# Side-chain substitutions in a minibinder against a Pseudomonas S1 peptidase

The target was an S1 family peptidase from the Pseudomonas aeruginosa group. Its site combined an exposed strand, rich in lysine and arginine, with neighbouring loops and short helices carrying both nonpolar and acidic side chains.

Target sequence: MAIEVISKSETSSGSAAWIGHGIALTAAHLFLGASESSTIRVGNGLTWGSAEIIAIDDPAYRDLAILKIDQDSLASLASPTNPVKLCETPIRSGQEVLVASGLTKTVSSTYASPEMTRHSNGDSWAEHLTGYYAPGTSGAAIYDAESGCLGGVVSKRRKTISNSDLQIYSTELVALPQILDFLDSHMQKLH

The starting binder, 65 residues long: MTVEIEIDIDNYRVVLTADPRGEITYRVFKDGEGEITDNPRQQRYAERLAERHRPRLLRRLEALR

In silico complex, binder last:
Amino acid sequence: MAIEVISKSETSSGSAAWIGHGIALTAAHLFLGASESSTIRVGNGLTWGSAEIIAIDDPAYRDLAILKIDQDSLASLASPTNPVKLCETPIRSGQEVLVASGLTKTVSSTYASPEMTRHSNGDSWAEHLTGYYAPGTSGAAIYDAESGCLGGVVSKRRKTISNSDLQIYSTELVALPQILDFLDSHMQKLH
Amino acid sequence: MTVEIEIDIDNYRVVLTADPRGEITYRVFKDGEGEITDNPRQQRYAERLAERHRPRLLRRLEALR
């Protein structure tokens, strides 16, 4: 599903994952330009609805936000965009994933954990995709290609420049354990 | 010799740099506008990214010595 954060000075565009019950997940950094007068809209390719922030974390660390889709928007948005179940277990390193950005095509990629792609780093946010990152991919749902369950949310791209001018790109993501922990902290009242 | 990490965030780019003395700096760029310094939320975000990546930058700097 697509997201737009509309302020007086700019519009930020990205993606969101609808997880059911009028709840969507997206990247916290999309709200860096937001104010009290900013509007948040979500789109399914046919209609646009409105949403509000329930919870937002530090985009530099856990780049995740929880949105509530306004009740008046649910009927028109629900039919074309079925909610997706969260994975029961984290996606394994080397597994194929599908990245669903905004209203565009789903793109295939490969999930990578810190153990596969780094020398030493205890940072759990180092999980990434080895594939493509484009503008508007922020907040995109990462599905396990085999089961179709949601296993991550796209955050941002990091570029490392090697001594030989080689540019190495990695697409950072919010992994399933961090998503579950954030939801547990902020979604207690929806039980 | 300096060490850099670049972070692309949609139409923004944050560049984190460690100089030979280990001083960490950040610069924020916006597509079509170049370097920007007048957006407090973007500056704070870049500062937070610099804090997060400080150990990584310093380890890479030490590895070059």

The binder's first strand paired with target R157 and K159, while its helix lay across target L32 and the loop from D58 to Y61. All structures and effects on binding were computed, from a model's judgement of the predicted interface, and none was measured. Each step made one substitution in the parent, meaning the best design up to that point.

1. Following Y45R, predicted binding to the target was sharply reduced. In the binder's helix, the tyrosine had rested against target L32, P59 and A60, and with arginine there the binder could not be placed reliably. That left no new contacts to interpret, but a charge was presumably a poor match for this nonpolar patch. The tyrosine stayed.

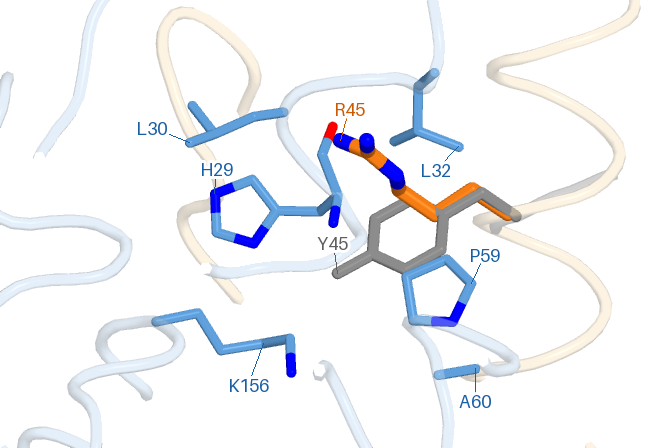
Y45R laid onto the parent's pose, with the old side chain gray, the new one orange and target residues, including L32, P59 and A60, blue. Throughout, dashed lines are the polar contacts of just the one model drawn; a bond that most other predictions lack is treated as absent in the text.

2. With D8E, the binder was expected to hold the target more tightly. The aspartate, in the first strand, had made a backbone hydrogen bond with target R157. Glutamate kept that bond and added packing and a salt bridge with the same arginine, probably because its extra methylene gave it the reach. Elsewhere, binder R52 gained a hydrogen bond to target Y61, and binder R60 a salt bridge with target D123. This variant became the parent.

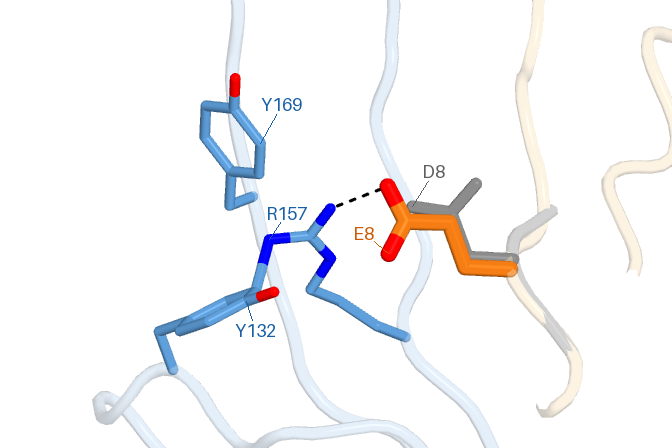
D8E beside target Y132, R157 and Y169.

3. The I7F variant probably bound more strongly, according to the model. Isoleucine at this strand position had leaned on target K156, whereas phenylalanine reached both K156 and R158. Lysine and arginine have long hydrocarbon stems, and the broad ring may have covered them better. Binder I5 also picked up target T160, although the salt bridge from binder R60 disappeared. The substitution was carried forward.

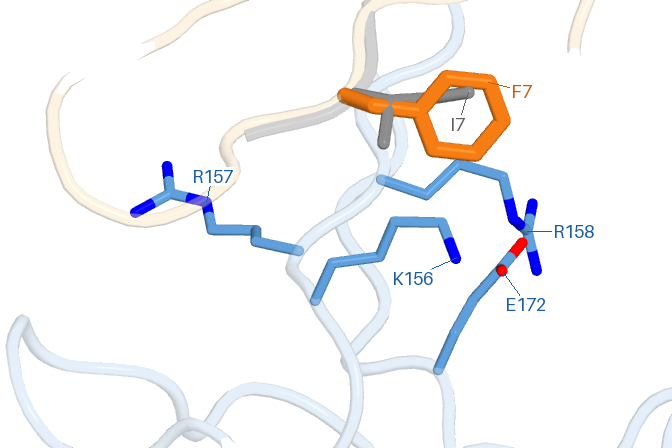
I7F with target K156, R157 and R158.

4. For R48V, the computed verdict was strongly detrimental. From the helix, arginine had formed a salt bridge with target D58 and lain against Y61. Valine still touched target Y61, and A60 too, but could offer the aspartate no charge. The nonpolar contact apparently fell well short of replacing the ion pair, and the parent kept R48.

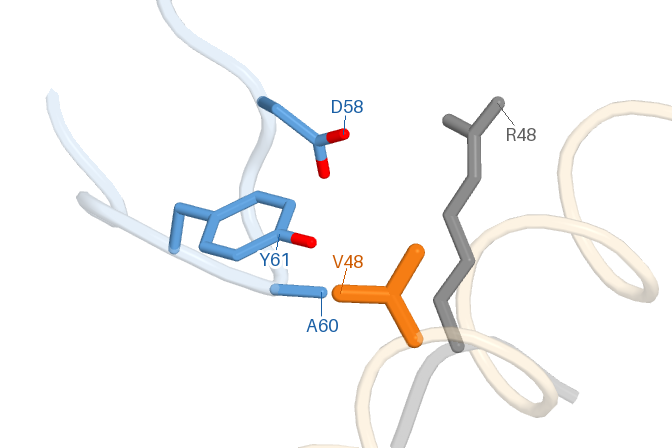
R48V facing target D58, A60 and Y61.

5. Following L49V, modelled binding was greatly reduced. This helix leucine had sat against target A60, and the valine variant yielded no trustworthy arrangement of the complex. Valine is shorter and, being branched near the backbone, less suited to a helix; either property might have mattered. The leucine was retained.

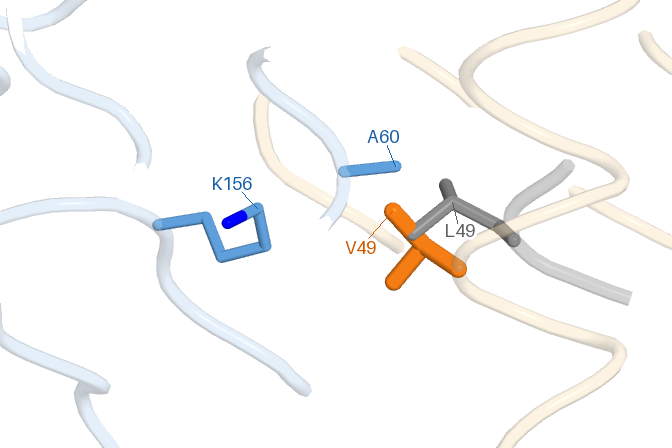
L49V near target A60 and K156.

6. After M1Y, the binder was predicted to bind less tightly. The methionine at its N-terminus had made no lasting contact, and tyrosine only grazed target N163. The contacts did not explain the loss, and the variant was dropped.

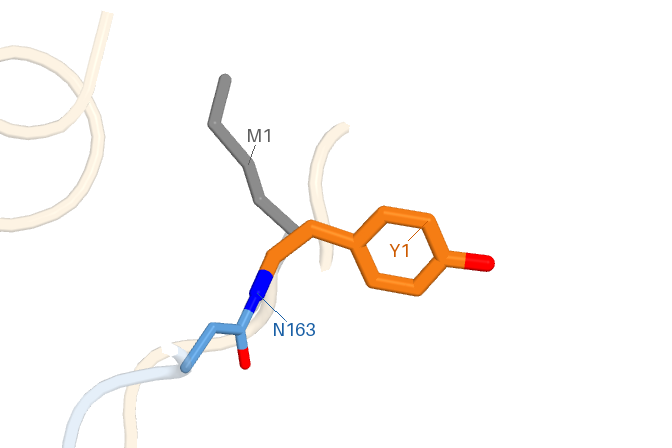
M1Y beside target N163.

7. The D10P variant was modelled as probably binding more strongly. In the loop after the first strand, aspartate had hydrogen-bonded to target H29 and S138, with a backbone bond to Y133. Proline traded these for packing against target S12, L30 and P135. Its rigid, nonpolar ring may have steadied the loop while avoiding the cost of burying a charge. Binder T2 and N11 also gained hydrogen bonds to target N163 and T11 respectively, and binder E8 settled against target P135. This became the new parent.

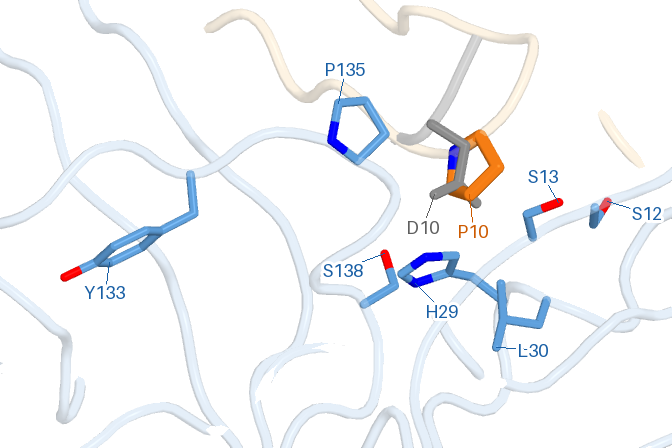
D10P among target S12, H29, L30, P135 and S138.

8. The computed verdict on T2S was inconsequential. Near the start of the first strand, serine kept threonine's backbone pairing with target N163 but lost its other hydrogen bonds to that residue, which suggested that they contributed little. The parent was unchanged.

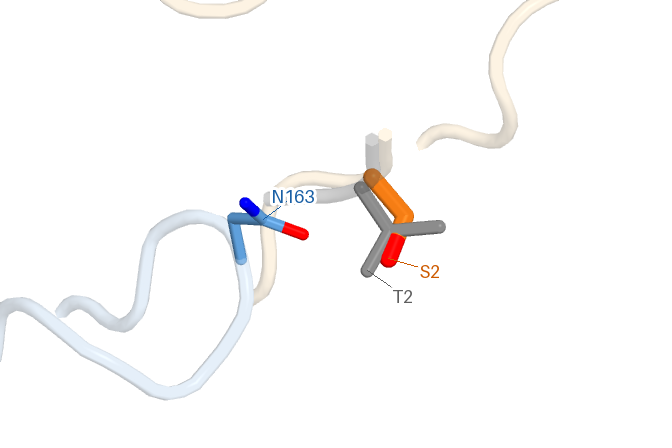
T2S alongside target N163.

9. Following M1V, predicted binding was essentially unaltered. Methionine and valine each just brushed target N163, so the terminus had little contact to gain or lose. The methionine stayed.

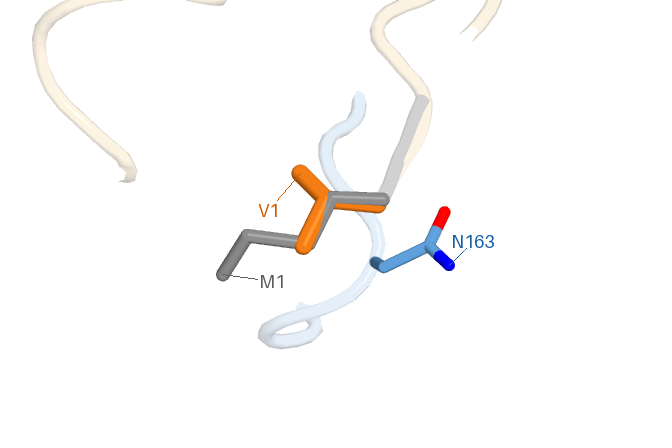
M1V next to target N163.

10. With R59E, the binder was expected to bind about as tightly as the parent. The arginine, late in the helix, had touched target G122 and hydrogen-bonded to its backbone, while glutamate only skimmed target T117 and W125. Neither that bond nor the positive charge seemed important, and the substitution was not adopted.

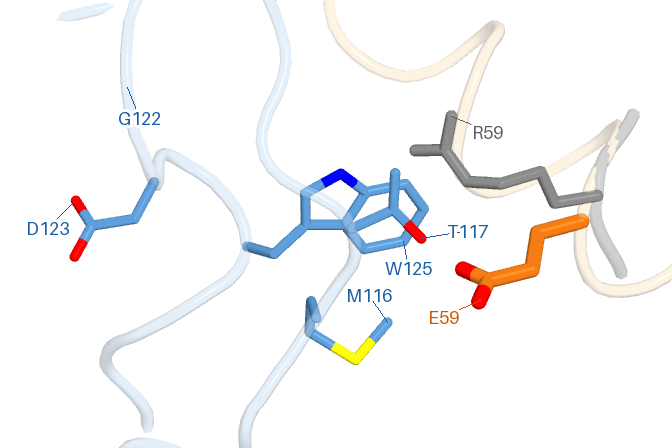
R59E with target T117, G122 and W125.

11. In the model, the R60K variant probably bound about as strongly. This helix arginine had made glancing contacts with target D123, T160 and I168, and lysine rested on T160. Exchanging one long, positive side chain for another apparently changed little, so the parent stood.

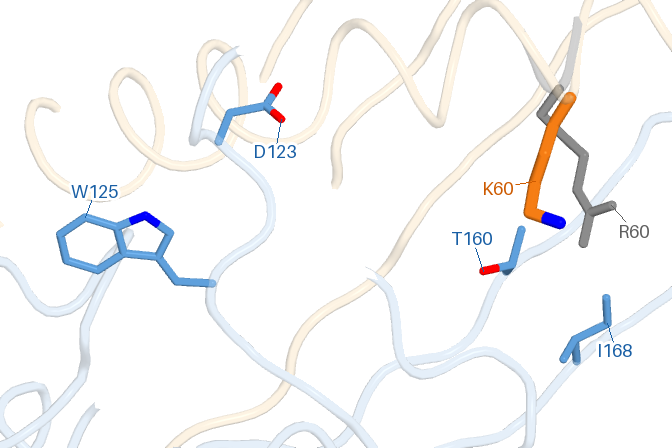
R60K near target D123, T160 and I168.

12. A63S was computed to be inconsequential. Neither side chain, near the end of the helix, kept a consistent contact with the target. Binder T2 lost a hydrogen bond to target N163 at no evident cost, and the alanine remained.

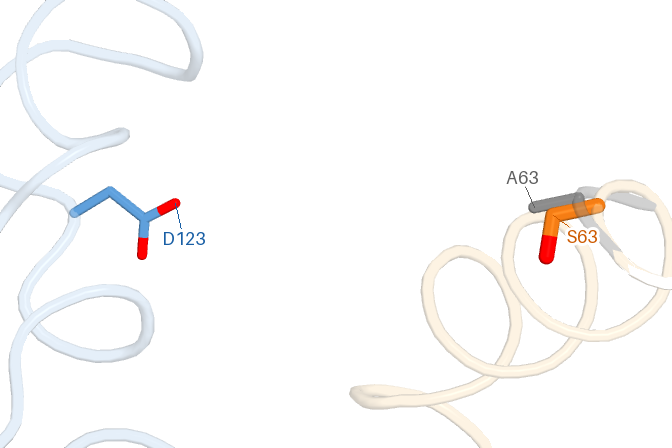
A63S shown with target D123.

13. Following Y45L, modelled binding was practically unaltered. Leucine covered the same target residues as tyrosine, L32, P59 and A60, although binder E6 lost its salt bridge with target K159 and binder R41 its hydrogen bond to target L32. Taken with Y45R, this suggested that the patch needed nonpolar bulk but not necessarily an aromatic ring. The parent kept Y45.

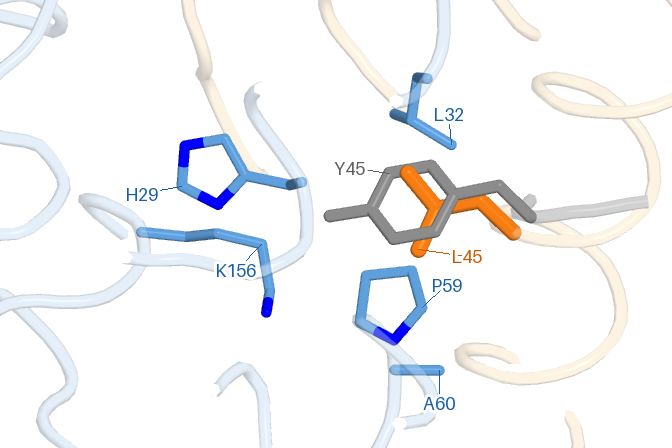
Y45L against target L32, P59 and A60.

14. After R52K, the binder was predicted to hold on about as tightly as before. Lysine preserved this helix position's hydrogen bond to the backbone of target A60 and its packing with Y61. It lost a salt bridge with target E172 but also escaped the like charge of target K156, and the two effects may have cancelled. The arginine was retained.

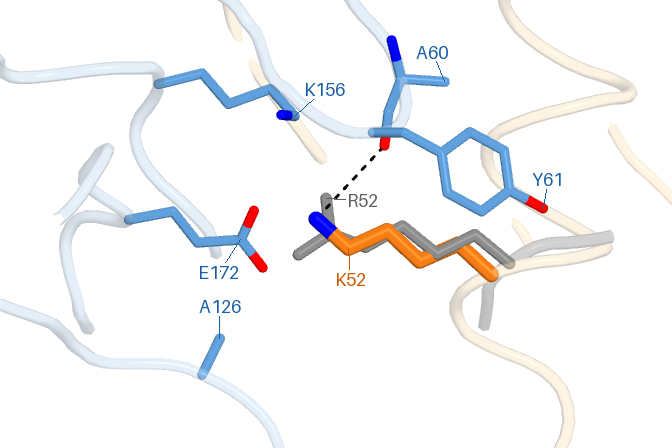
R52K among target A60, Y61, K156 and E172.

15. The R56E variant, by prediction, probably bound more strongly. Arginine in the helix had lain against target W125, but close to the positive charge of target R158. Glutamate formed a salt bridge with R158 instead. Turning repulsion into attraction was the likely benefit, and it came even though binder E6 lost its side-chain contacts with target K159. The substitution joined the parent.

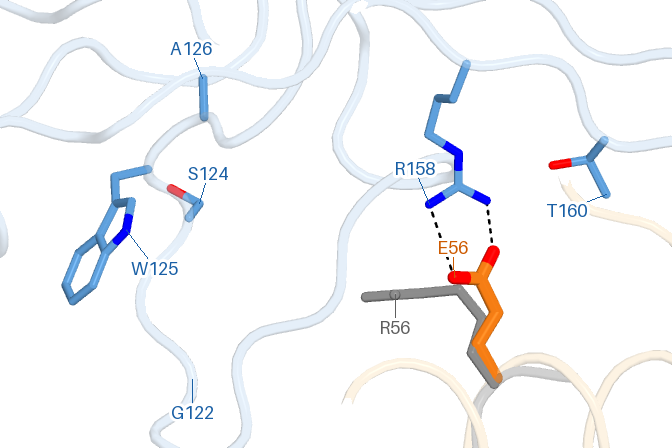
R56E with target W125, R158 and T160.

16. For N11E, the modelled verdict was detrimental. The loop asparagine had hydrogen-bonded to target S12 and the backbone of T11, whereas glutamate found no stable partner. Binder E8 and P10 also lost packing with target P135, and P10 with target S12. An amide can donate hydrogen bonds where a carboxylate cannot, which may have kept this loop seated. The asparagine stayed.

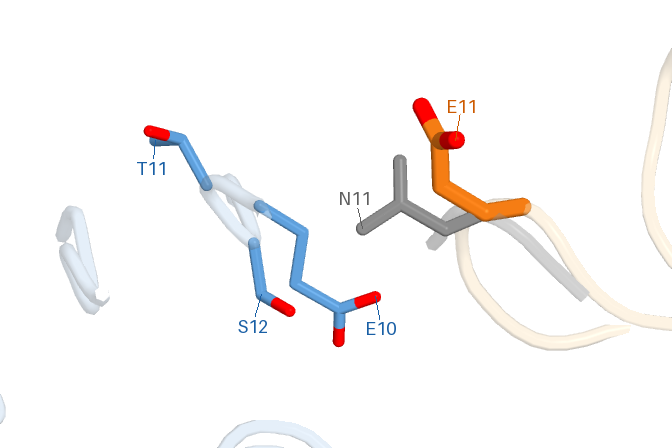
N11E beside target E10, T11 and S12.

17. Following L64N, computed binding was about the same. Leucine at the helix end had rested on target S162, and asparagine only lightly touched S162 and N163. That packing was perhaps dispensable, or was offset by new contacts from binder E56 and R59 to target E115. The variant was set aside.

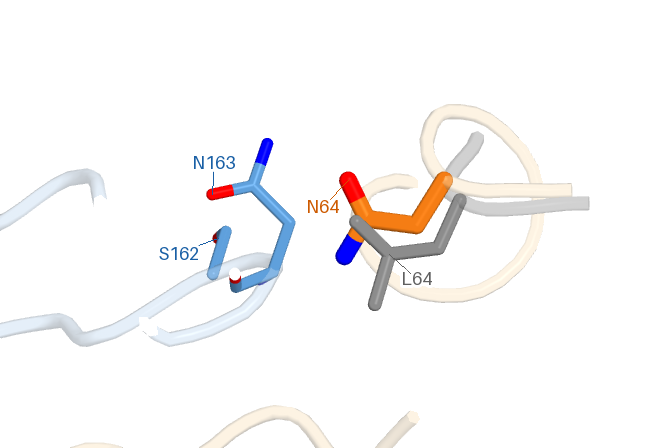
L64N near target S162 and N163.

18. With R59I, the binder was expected to bind roughly as tightly as the parent. By now this helix arginine had no persistent target contact, and isoleucine nestled against target P114, E115 and R118. As with R59E, different contacts brought no clear change, suggesting a peripheral position. The arginine remained.

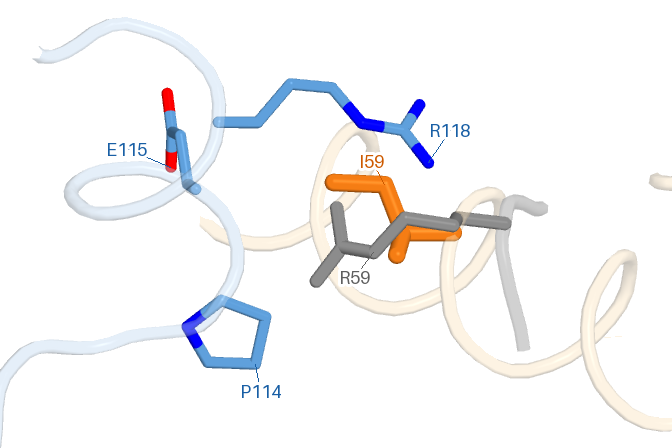
R59I against target P114, E115 and R118.

The best design overall came from step 15 and carried I7F/D8E/D10P/R56E. Its predicted binding ranked far above that of the starting binder, and its interface was modelled with confidence.

Final sequence: MTVEIEFEIPNYRVVLTADPRGEITYRVFKDGEGEITDNPRQQRYAERLAERHRPELLRRLEALR

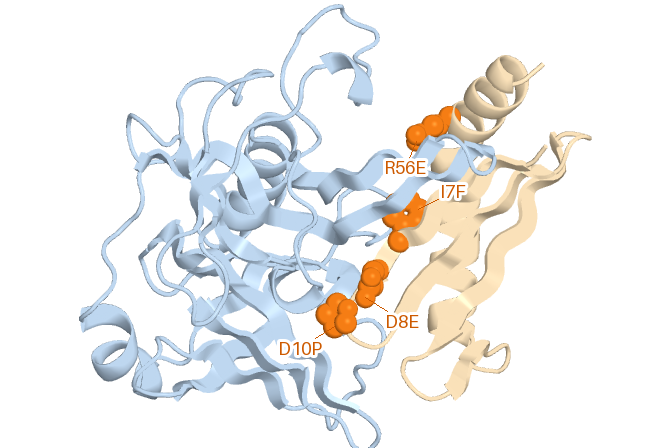
The whole final complex, with the target pale blue, the binder pale orange and the side chains of I7F/D8E/D10P/R56E as orange spheres.

So what did this target want from a binder? The predictions favored a strand paired with the target's basic strand, with an aromatic ring at binder position 7 to cover target K156 and R158, and an acid at position 8 long enough to reach target R157. In the binder's following loop, they preferred proline at 10 and a hydrogen-bonding amide at 11.

Along the binder's helix, they favored tyrosine or leucine at 45 and leucine at 49 for the nonpolar patch around target A60, arginine at 48 opposite target D58, and glutamate at 56 opposite target R158. Binder positions 2, 52, 59, 60, 63 and 64 tolerated the substitutions tried. The predictions argued against a positive charge at 45 or 56, a short, branched valine at 48 or 49, an acid at 11 and tyrosine at the N-terminus.